An exposed sheet surface asks a binder to do several kinds of chemistry at once: cover aromatic side chains, satisfy the backbone hydrogen bonds of an open strand edge, and accommodate the charges around the rim. That was the problem posed by this site on an archaeal YopX protein domain-containing protein. All the complexes described here were computer models, so every binding outcome is a prediction rather than a measurement.

The target sequence was: MRPYKAKKKGTDIWLYGWYTYDDRTDTHFLYVYDKDNNVSHKYIIDPSTVCQQIGLPDNEGNEIYDKQIMESIQYTFAVIWNNEESIYELHRNNGTALADARDMELNRCESIGNTIDNPDFFGSKE

The starting design, a 64-residue minibinder, was: KRIVIKNVPQADLEEVYVAVLNAADDLIEEALGGDVDYENTEIVFELVDEEDAEDEEPVVEVLQ

The two are predicted to dock like this:
């Protein structure tokens, strides 16, 4: 039910929900459902942080999102959308791509972060 | 500041759910003339079952 995540504008708070763009005000929003109170909140978000879910769960059954950093027994890698090939790729921190995401059993991998919170994941510094 | 939209019909399907929220959002624009300070305003949609929504119309309330 939560196909997107994004940061609330001006904060480091991740929100999960439905992304919408309002071209009348040139503003990006996320609708966030609160099932405990049966309400939906509308928040302004930072569009540079919008990540769409890839349609596969991690080892805890949580949805995996674009730019998520994951860990298997052998590898730490990021899930990256490739626009030219229209597929998700798995990229190691040294920048090399692993096999197609469908070849890795992502439901056996742990979600440990994302490249938006960790911009140095691919960095030359280490 | 809060803007509360009450009696918003809840939908079970994702596409209908978003369409319902977008329609309720149009009520905000009609009521306030499109000058909402979204960065400083909490916007909340209070949902009702579709059965209950037949008896009530969505209402926009502005709370301080």
């Amino acid at each position: 039910m939560r196909p997107y995540k994004a940061k609330k504008k001006g904060t480091d708070i991740w929100l999960y929900g439905w992304y919408t763009y309002d071209d009348r005000t040139d503003t990006h929003f996320l609708y966030v459902y609160d099932k405990d109170n049966n309400v939906s909140h509308k928040y302004i978000i930072d569009p540079s942080t919008v990540c769409q879910q890839i349609g596969l769960p991690d080892n805890e059954g949580n949805e995996i999102y674009d730019k998520q950093i994951m860990e298997s027994i052998q590898y730490t890698f990021a899930v990256i959308w490739n626009n030219e090939e229209s597929i998700y790729e798995l990229h190691r921190n040294n920048g090399t791509a692993l096999a197609d995401a469908r070849d890795m059993e992502l439901n056996r991998c742990e979600s440990i972060g994302n490249t938006i919170d960790n911009p140095d994941f691919f960095g030359s510094k280490e | 500041k809060r803007i509360v939209i009450k009696n918003v019909p809840q939908a079970d399907l994702e596409e209908v759910y978003v369409a319902v929220l977008n329609a309720a959002d149009d009520l905000i624009e009609e009521a306030l003339g499109g000058d909402v300070d979204y960065e400083n305003t909490e916007i909340v949609f209070e949902l009702v079952d579709e059965e209950d929504a037949e008896d009530e119309e969505p209402v926009v309330e502005v709370l301080q």

The binder's first helix lay across target Trp18 and Tyr31, while its second strand paired with the target backbone at Asn38, Ser40 and Lys42. Each candidate was made from the best design so far, the parent, and compared with it.

The first candidate carried Leu21Ile, in the first helix, where the leucine rested against target Tyr31 and Ser40. Predicted binding was essentially unchanged, and the parent stayed. Isoleucine kept Tyr31 but lost Ser40, while binder Asp25 gained a hydrogen bond to Tyr31, so the small differences may have offset each other.

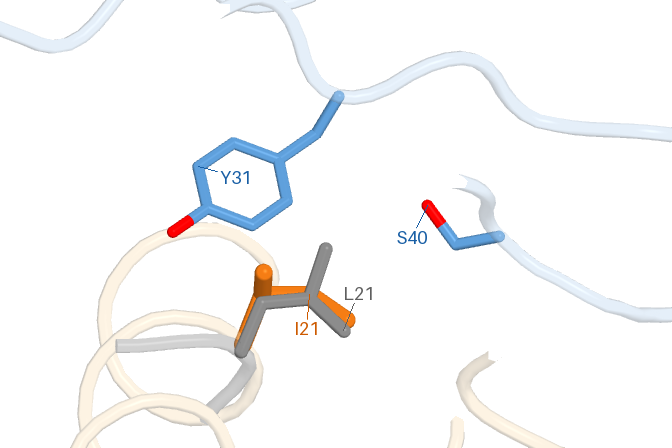
Leu21Ile beside target Tyr31 and Ser40, with the old side chain in gray, the new one in orange and target residues in blue. These views use one predicted model apiece and draw its polar contacts as dashes; the text follows the consensus of the predictions, so the two can differ.

Asp26Thr changed a residue farther along that helix with no persistent target contact at this stage. It made no appreciable difference to predicted binding and was set aside. Threonine found no lasting partner either.

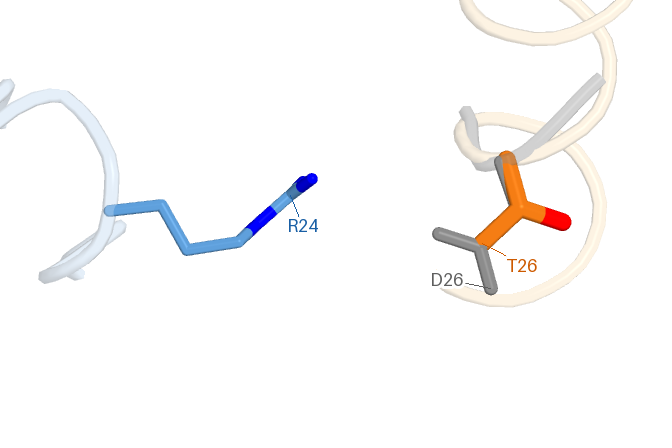
Asp26Thr, shown with target Arg24.

Gln10Tyr replaced a loop glutamine that hydrogen-bonded to target Tyr33 and Asn38. The candidate was predicted to bind about as well as the parent, which was retained. Tyrosine lost both bonds and only grazed Asn38, while binder Tyr17 came to rest on target Tyr33. Either that packing compensated, or the glutamine's bonds were worth little in competition with water.

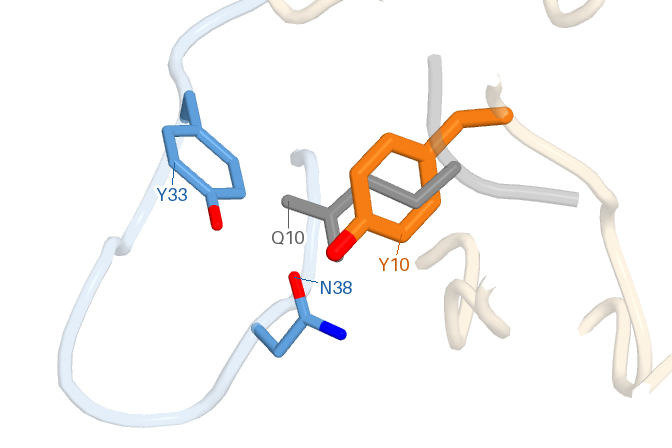
Gln10Tyr near target Tyr33 and Asn38.

In the middle of the first helix, Asn22Asp altered a residue that hydrogen-bonded to target Tyr31. This replacement was predicted to strengthen binding and was carried forward. Aspartate kept that bond, added packing and a backbone hydrogen bond with Tyr31, and formed a hydrogen bond to target Thr20. Binder Glu39 also picked up contact with target Ile44. Engaging both hydroxyl-bearing residues, Thr20 and Tyr31, was a plausible source of the gain.

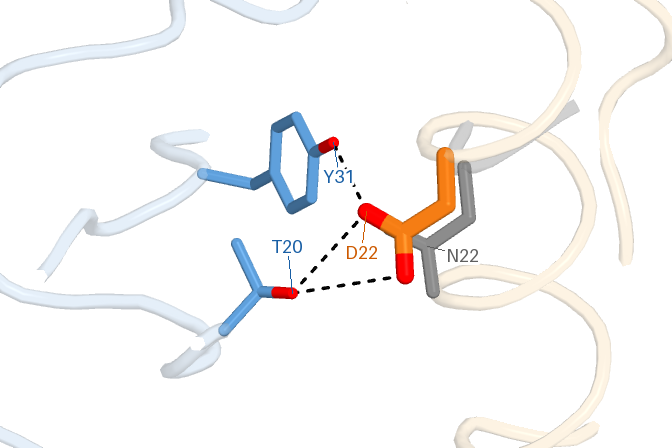
Asn22Asp with target Thr20 and Tyr31.

Glu14Pro came next, near the start of the same helix, where glutamate lay against target Trp18. Binding was predicted to strengthen, and this candidate became the parent. Proline contacted both Trp18 and target Met1, although binder Glu39 lost its contact with Ile44. A compact nonpolar ring probably suited the tryptophan and methionine better than a charged chain did, and proline is usually tolerated in a helix's first turn.

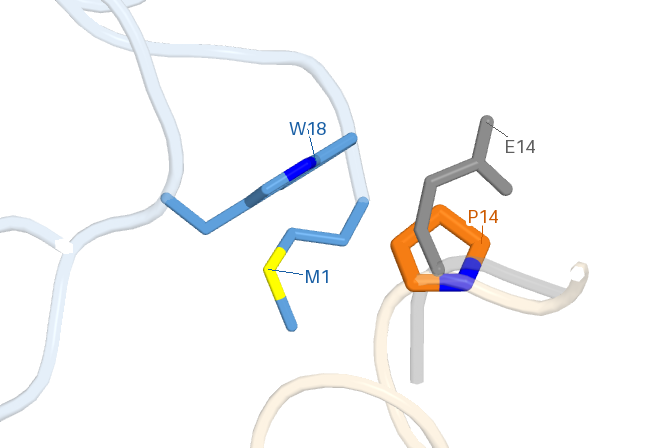
Glu14Pro with target Met1 and Trp18.

Gly33Asp put a side chain on a loop glycine that had no regular contact with the target. Predicted binding held level, and the replacement was not kept. The aspartate stayed out of the interface, and the return of contact between binder Glu39 and target Ile44 brought no evident benefit.

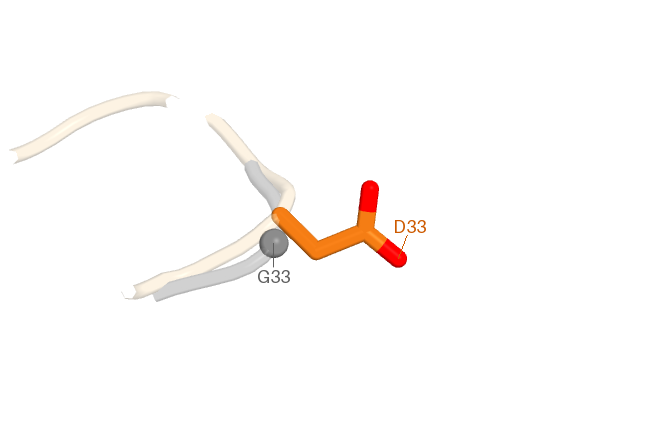
Gly33Asp, with no target residue close enough to draw.

In the second helix, Glu54Ala removed a charge from a position without a stable target partner. The prediction was for much the same binding, so the parent stood. Alanine was equally uninvolved, consistent with a position remote from the site.

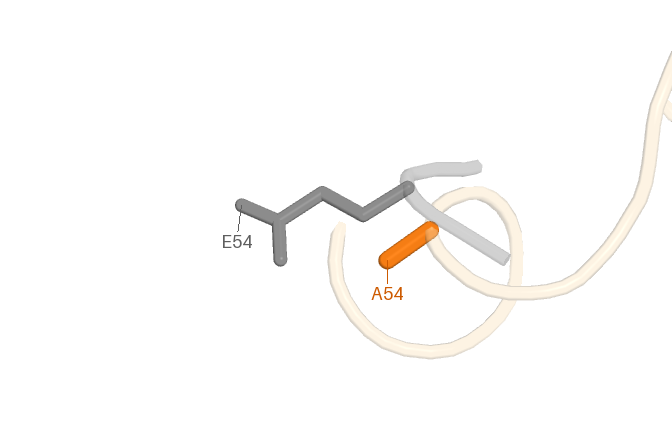
Glu54Ala, with no target residue within drawing range.

Val18Gln exchanged a valine in the first helix that sat against target Trp18 and Tyr31. It was predicted to weaken binding greatly and was discarded. Glutamine only brushed Trp18 and Thr20, and the losses spread along the helix: binder Glu15 no longer packed against target Met1, Leu21 left target Ser40, and binder Asp22 lost a hydrogen bond to Tyr31. A longer, polar side chain in this aromatic patch probably disturbed the seating of the whole helix.

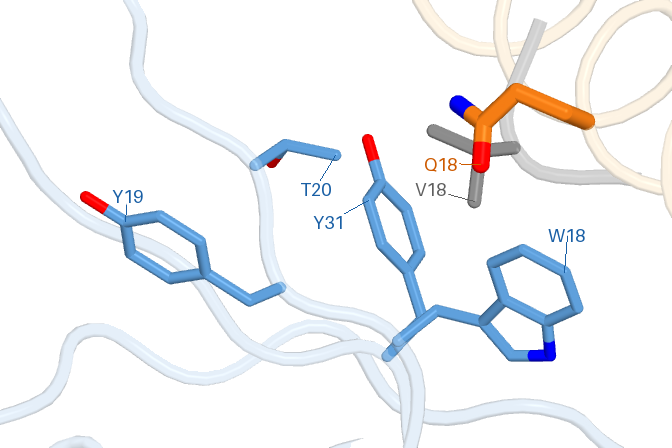
Val18Gln among target Trp18, Tyr19, Thr20 and Tyr31.

Asp49Pro lay in the loop after the second strand, where the aspartate made no sustained contact with the target. Binding was predicted neither to strengthen nor to weaken, and the parent remained. Proline added no contact, and any stiffening of the loop gave no visible return.

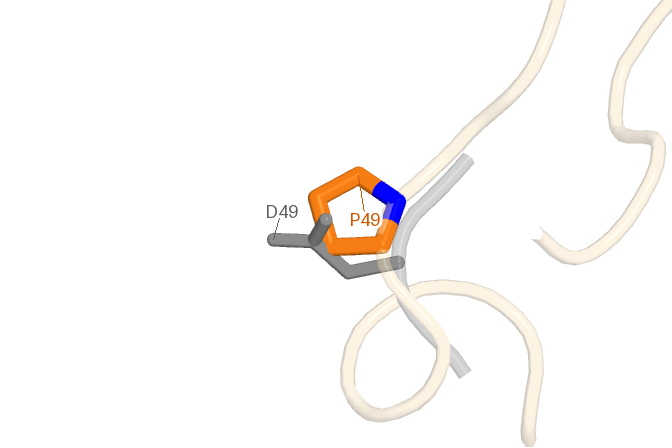
Asp49Pro, with no target residue near enough to show.

Ile43Phe + Leu47Phe changed two residues of the second strand. Ile43 had packed against target Lys42 and paired with its backbone; Leu47 had touched target Tyr33, Asn38 and Val39 and made backbone hydrogen bonds with Asn38. Together the replacements were predicted to weaken binding, and neither was kept. The rings retained those packing partners, Phe47 added Ser40, and binder Phe45 and Glu46 gained contacts with target Lys42 and Val39, respectively. However, the backbone hydrogen bonds at both replaced positions disappeared, as did binder Asp22's packing against Tyr31. The extra bulk may have pried the strands apart, though neither replacement could be blamed individually.

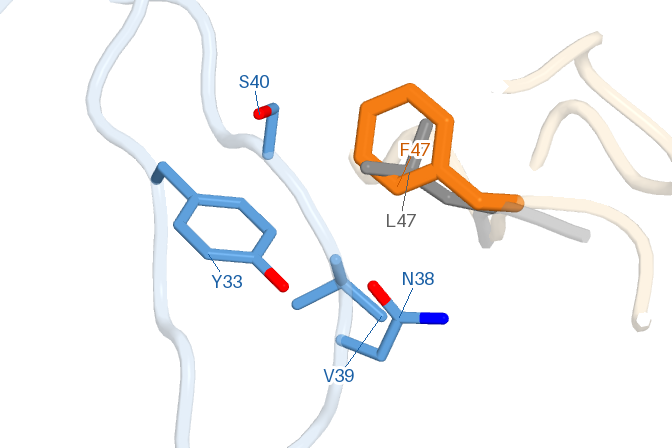
Leu47Phe with target Tyr33, Asn38, Val39 and Ser40.

Glu15Ile + Glu29Leu made two positions in the first helix nonpolar. Glu15 had lain against target Met1 and hydrogen-bonded to its backbone, and in this parent Glu29 formed a salt bridge with target Arg24. Weaker binding was predicted, and the pair was dropped. Ile15 scarcely reached Met1, and Leu29 only skimmed the target's Asp22 and Arg24. Binder Asp26 took up a salt bridge with Arg24, but binder Asp25 came close to the like charge of target Asp22. The loosened hold on Met1 and that repulsion could both have contributed; the two replacements were not tested separately.

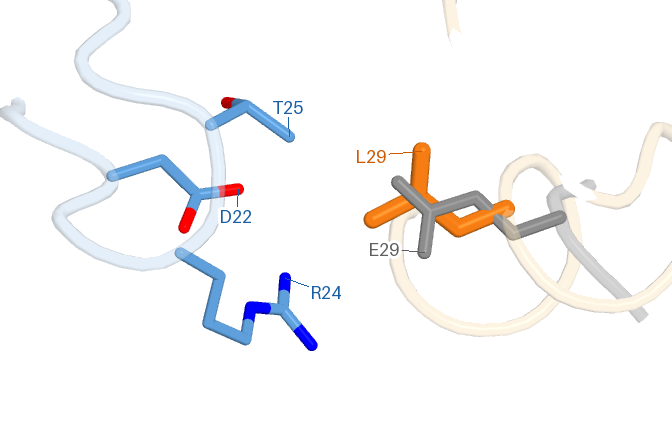
Glu29Leu with target Asp22, Arg24 and Thr25.

Asp22Gln revisited the binder aspartate that hydrogen-bonded to target Thr20 and Tyr31. Predicted binding stayed about where it was, so aspartate remained. Glutamine kept the Thr20 bond and the packing against Tyr31 but lost the hydrogen bonds to that tyrosine. New bonds linked binder Asp25 to Tyr31 and binder Tyr38 to target Lys42. Negative charge thus seemed dispensable here: what aspartate and glutamine shared, and asparagine had lacked, was the Thr20 bond and the Tyr31 packing.

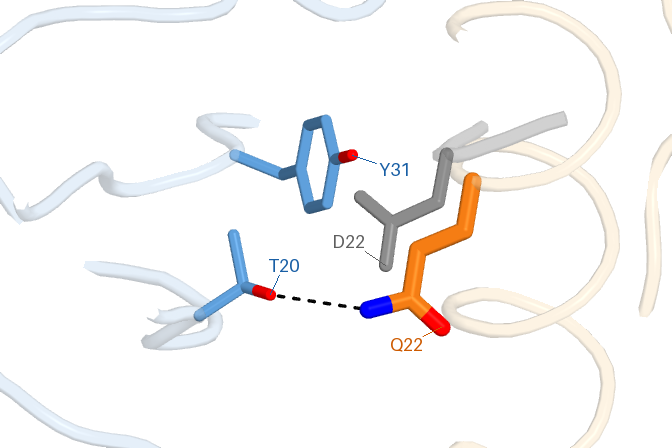
Asp22Gln beside target Thr20 and Tyr31.

Leu47Asn placed an amide of similar size where the strand leucine met target Tyr33, Asn38 and Val39. This was predicted to weaken binding, and leucine stayed. Asparagine preserved the backbone pairing and made side-chain hydrogen bonds with Asn38, but gave up Tyr33 and Val39. Binder Glu46 gained contact with Val39, while binder Tyr17 lost target Trp18. The polar bonds apparently could not repay the lost hydrophobic packing.

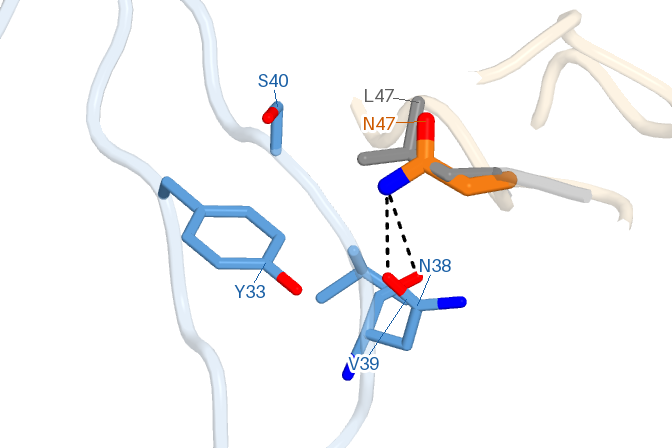
Leu47Asn alongside target Tyr33, Asn38, Val39 and Ser40.

Val18Phe introduced an aromatic ring in place of the helix valine that touched target Trp18 and Tyr31. Binding was predicted to weaken, leaving the parent in place. Phenylalanine kept both partners and added target Thr20, so the contacts alone did not explain the loss. The ring may have been too large for the space, though its nonpolar character would fit with its doing less harm than glutamine.

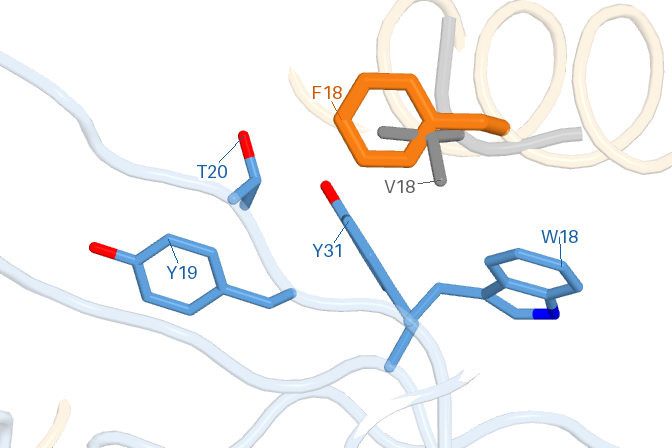
Val18Phe among target Trp18, Tyr19, Thr20 and Tyr31.

Ile5Val + Glu29Val combined a replacement in the first strand, where isoleucine had no consistent target contact, with one at the helix glutamate that bridged to target Arg24. The pair was predicted to strengthen binding, and both were carried forward. Neither valine made a lasting target contact, so the gain had no direct explanation at the interface. Arg24 had a salt bridge with binder Asp26 in the resulting model. Less negative charge near target Asp22, or altered packing within the binder, might have helped, but the credit could not be divided.

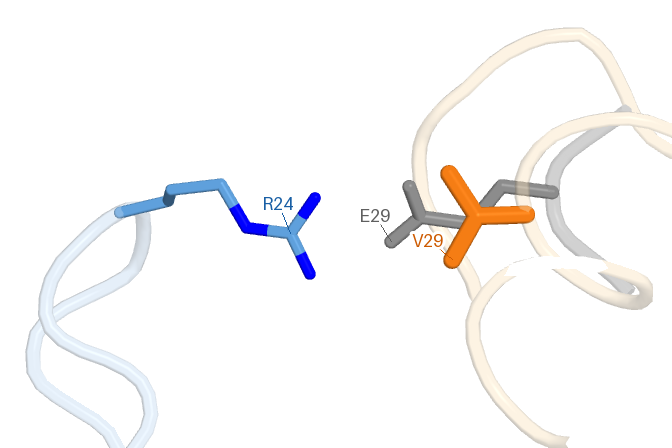
Glu29Val, shown with target Arg24.

Leu32Gln changed a leucine at the end of the first helix that had no enduring contact with the target. The replacement was predicted to weaken binding severely and was rejected. The candidate could not be placed reliably on the target, so there were no new contacts to read. The leucine may have supported the binder's own hydrophobic core, a role that glutamine would fill poorly.

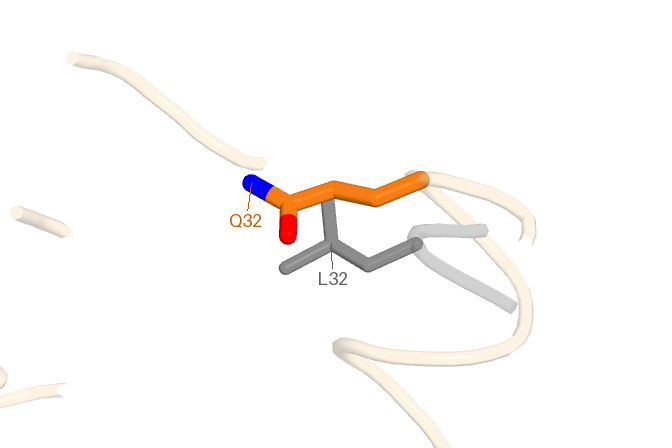
Leu32Gln laid onto the parent's pose, with no target residue close enough to draw.

The best design overall carried Ile5Val + Glu14Pro + Asn22Asp + Glu29Val. Its interface was modelled with confidence, and together these replacements were predicted to strengthen binding greatly over the start.

Its sequence was: KRIVVKNVPQADLPEVYVAVLDAADDLIVEALGGDVDYENTEIVFELVDEEDAEDEEPVVEVLQ

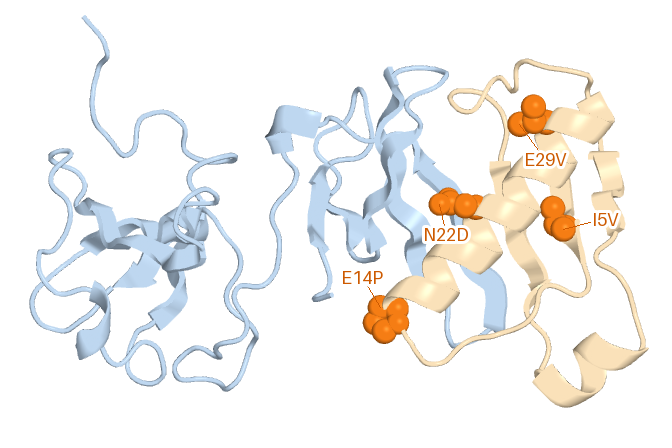
The whole final complex, with the target in pale blue, the binder in pale orange and the side chains that differ from the start as orange spheres.

Taken together, the predictions favored a helix seated closely on target Trp18 and Tyr31, beside a strand paired with the target from Asn38 to Lys42. On the binder's helix, that meant proline at 14 against target Met1 and Trp18, a small hydrophobic valine at 18, leucine or isoleucine at 21, and aspartate or glutamine at 22 to reach target Thr20. On the strand, they favored Ile43 and Leu47 on either side of Phe45, combining aliphatic packing with intact backbone hydrogen bonds. At the rim, the best model kept binder Glu15 on target Met1 and paired binder Asp25, Asp26 and Glu39 with target Lys42, Arg24 and Lys9, although the individual worth of these contacts was not established and position 29 needed no acid. The predictions argued against a long polar or bulky residue at 18, a small amide at 47, phenylalanines at both 43 and 47, and glutamine at 32, where leucine appeared to matter even without touching the target.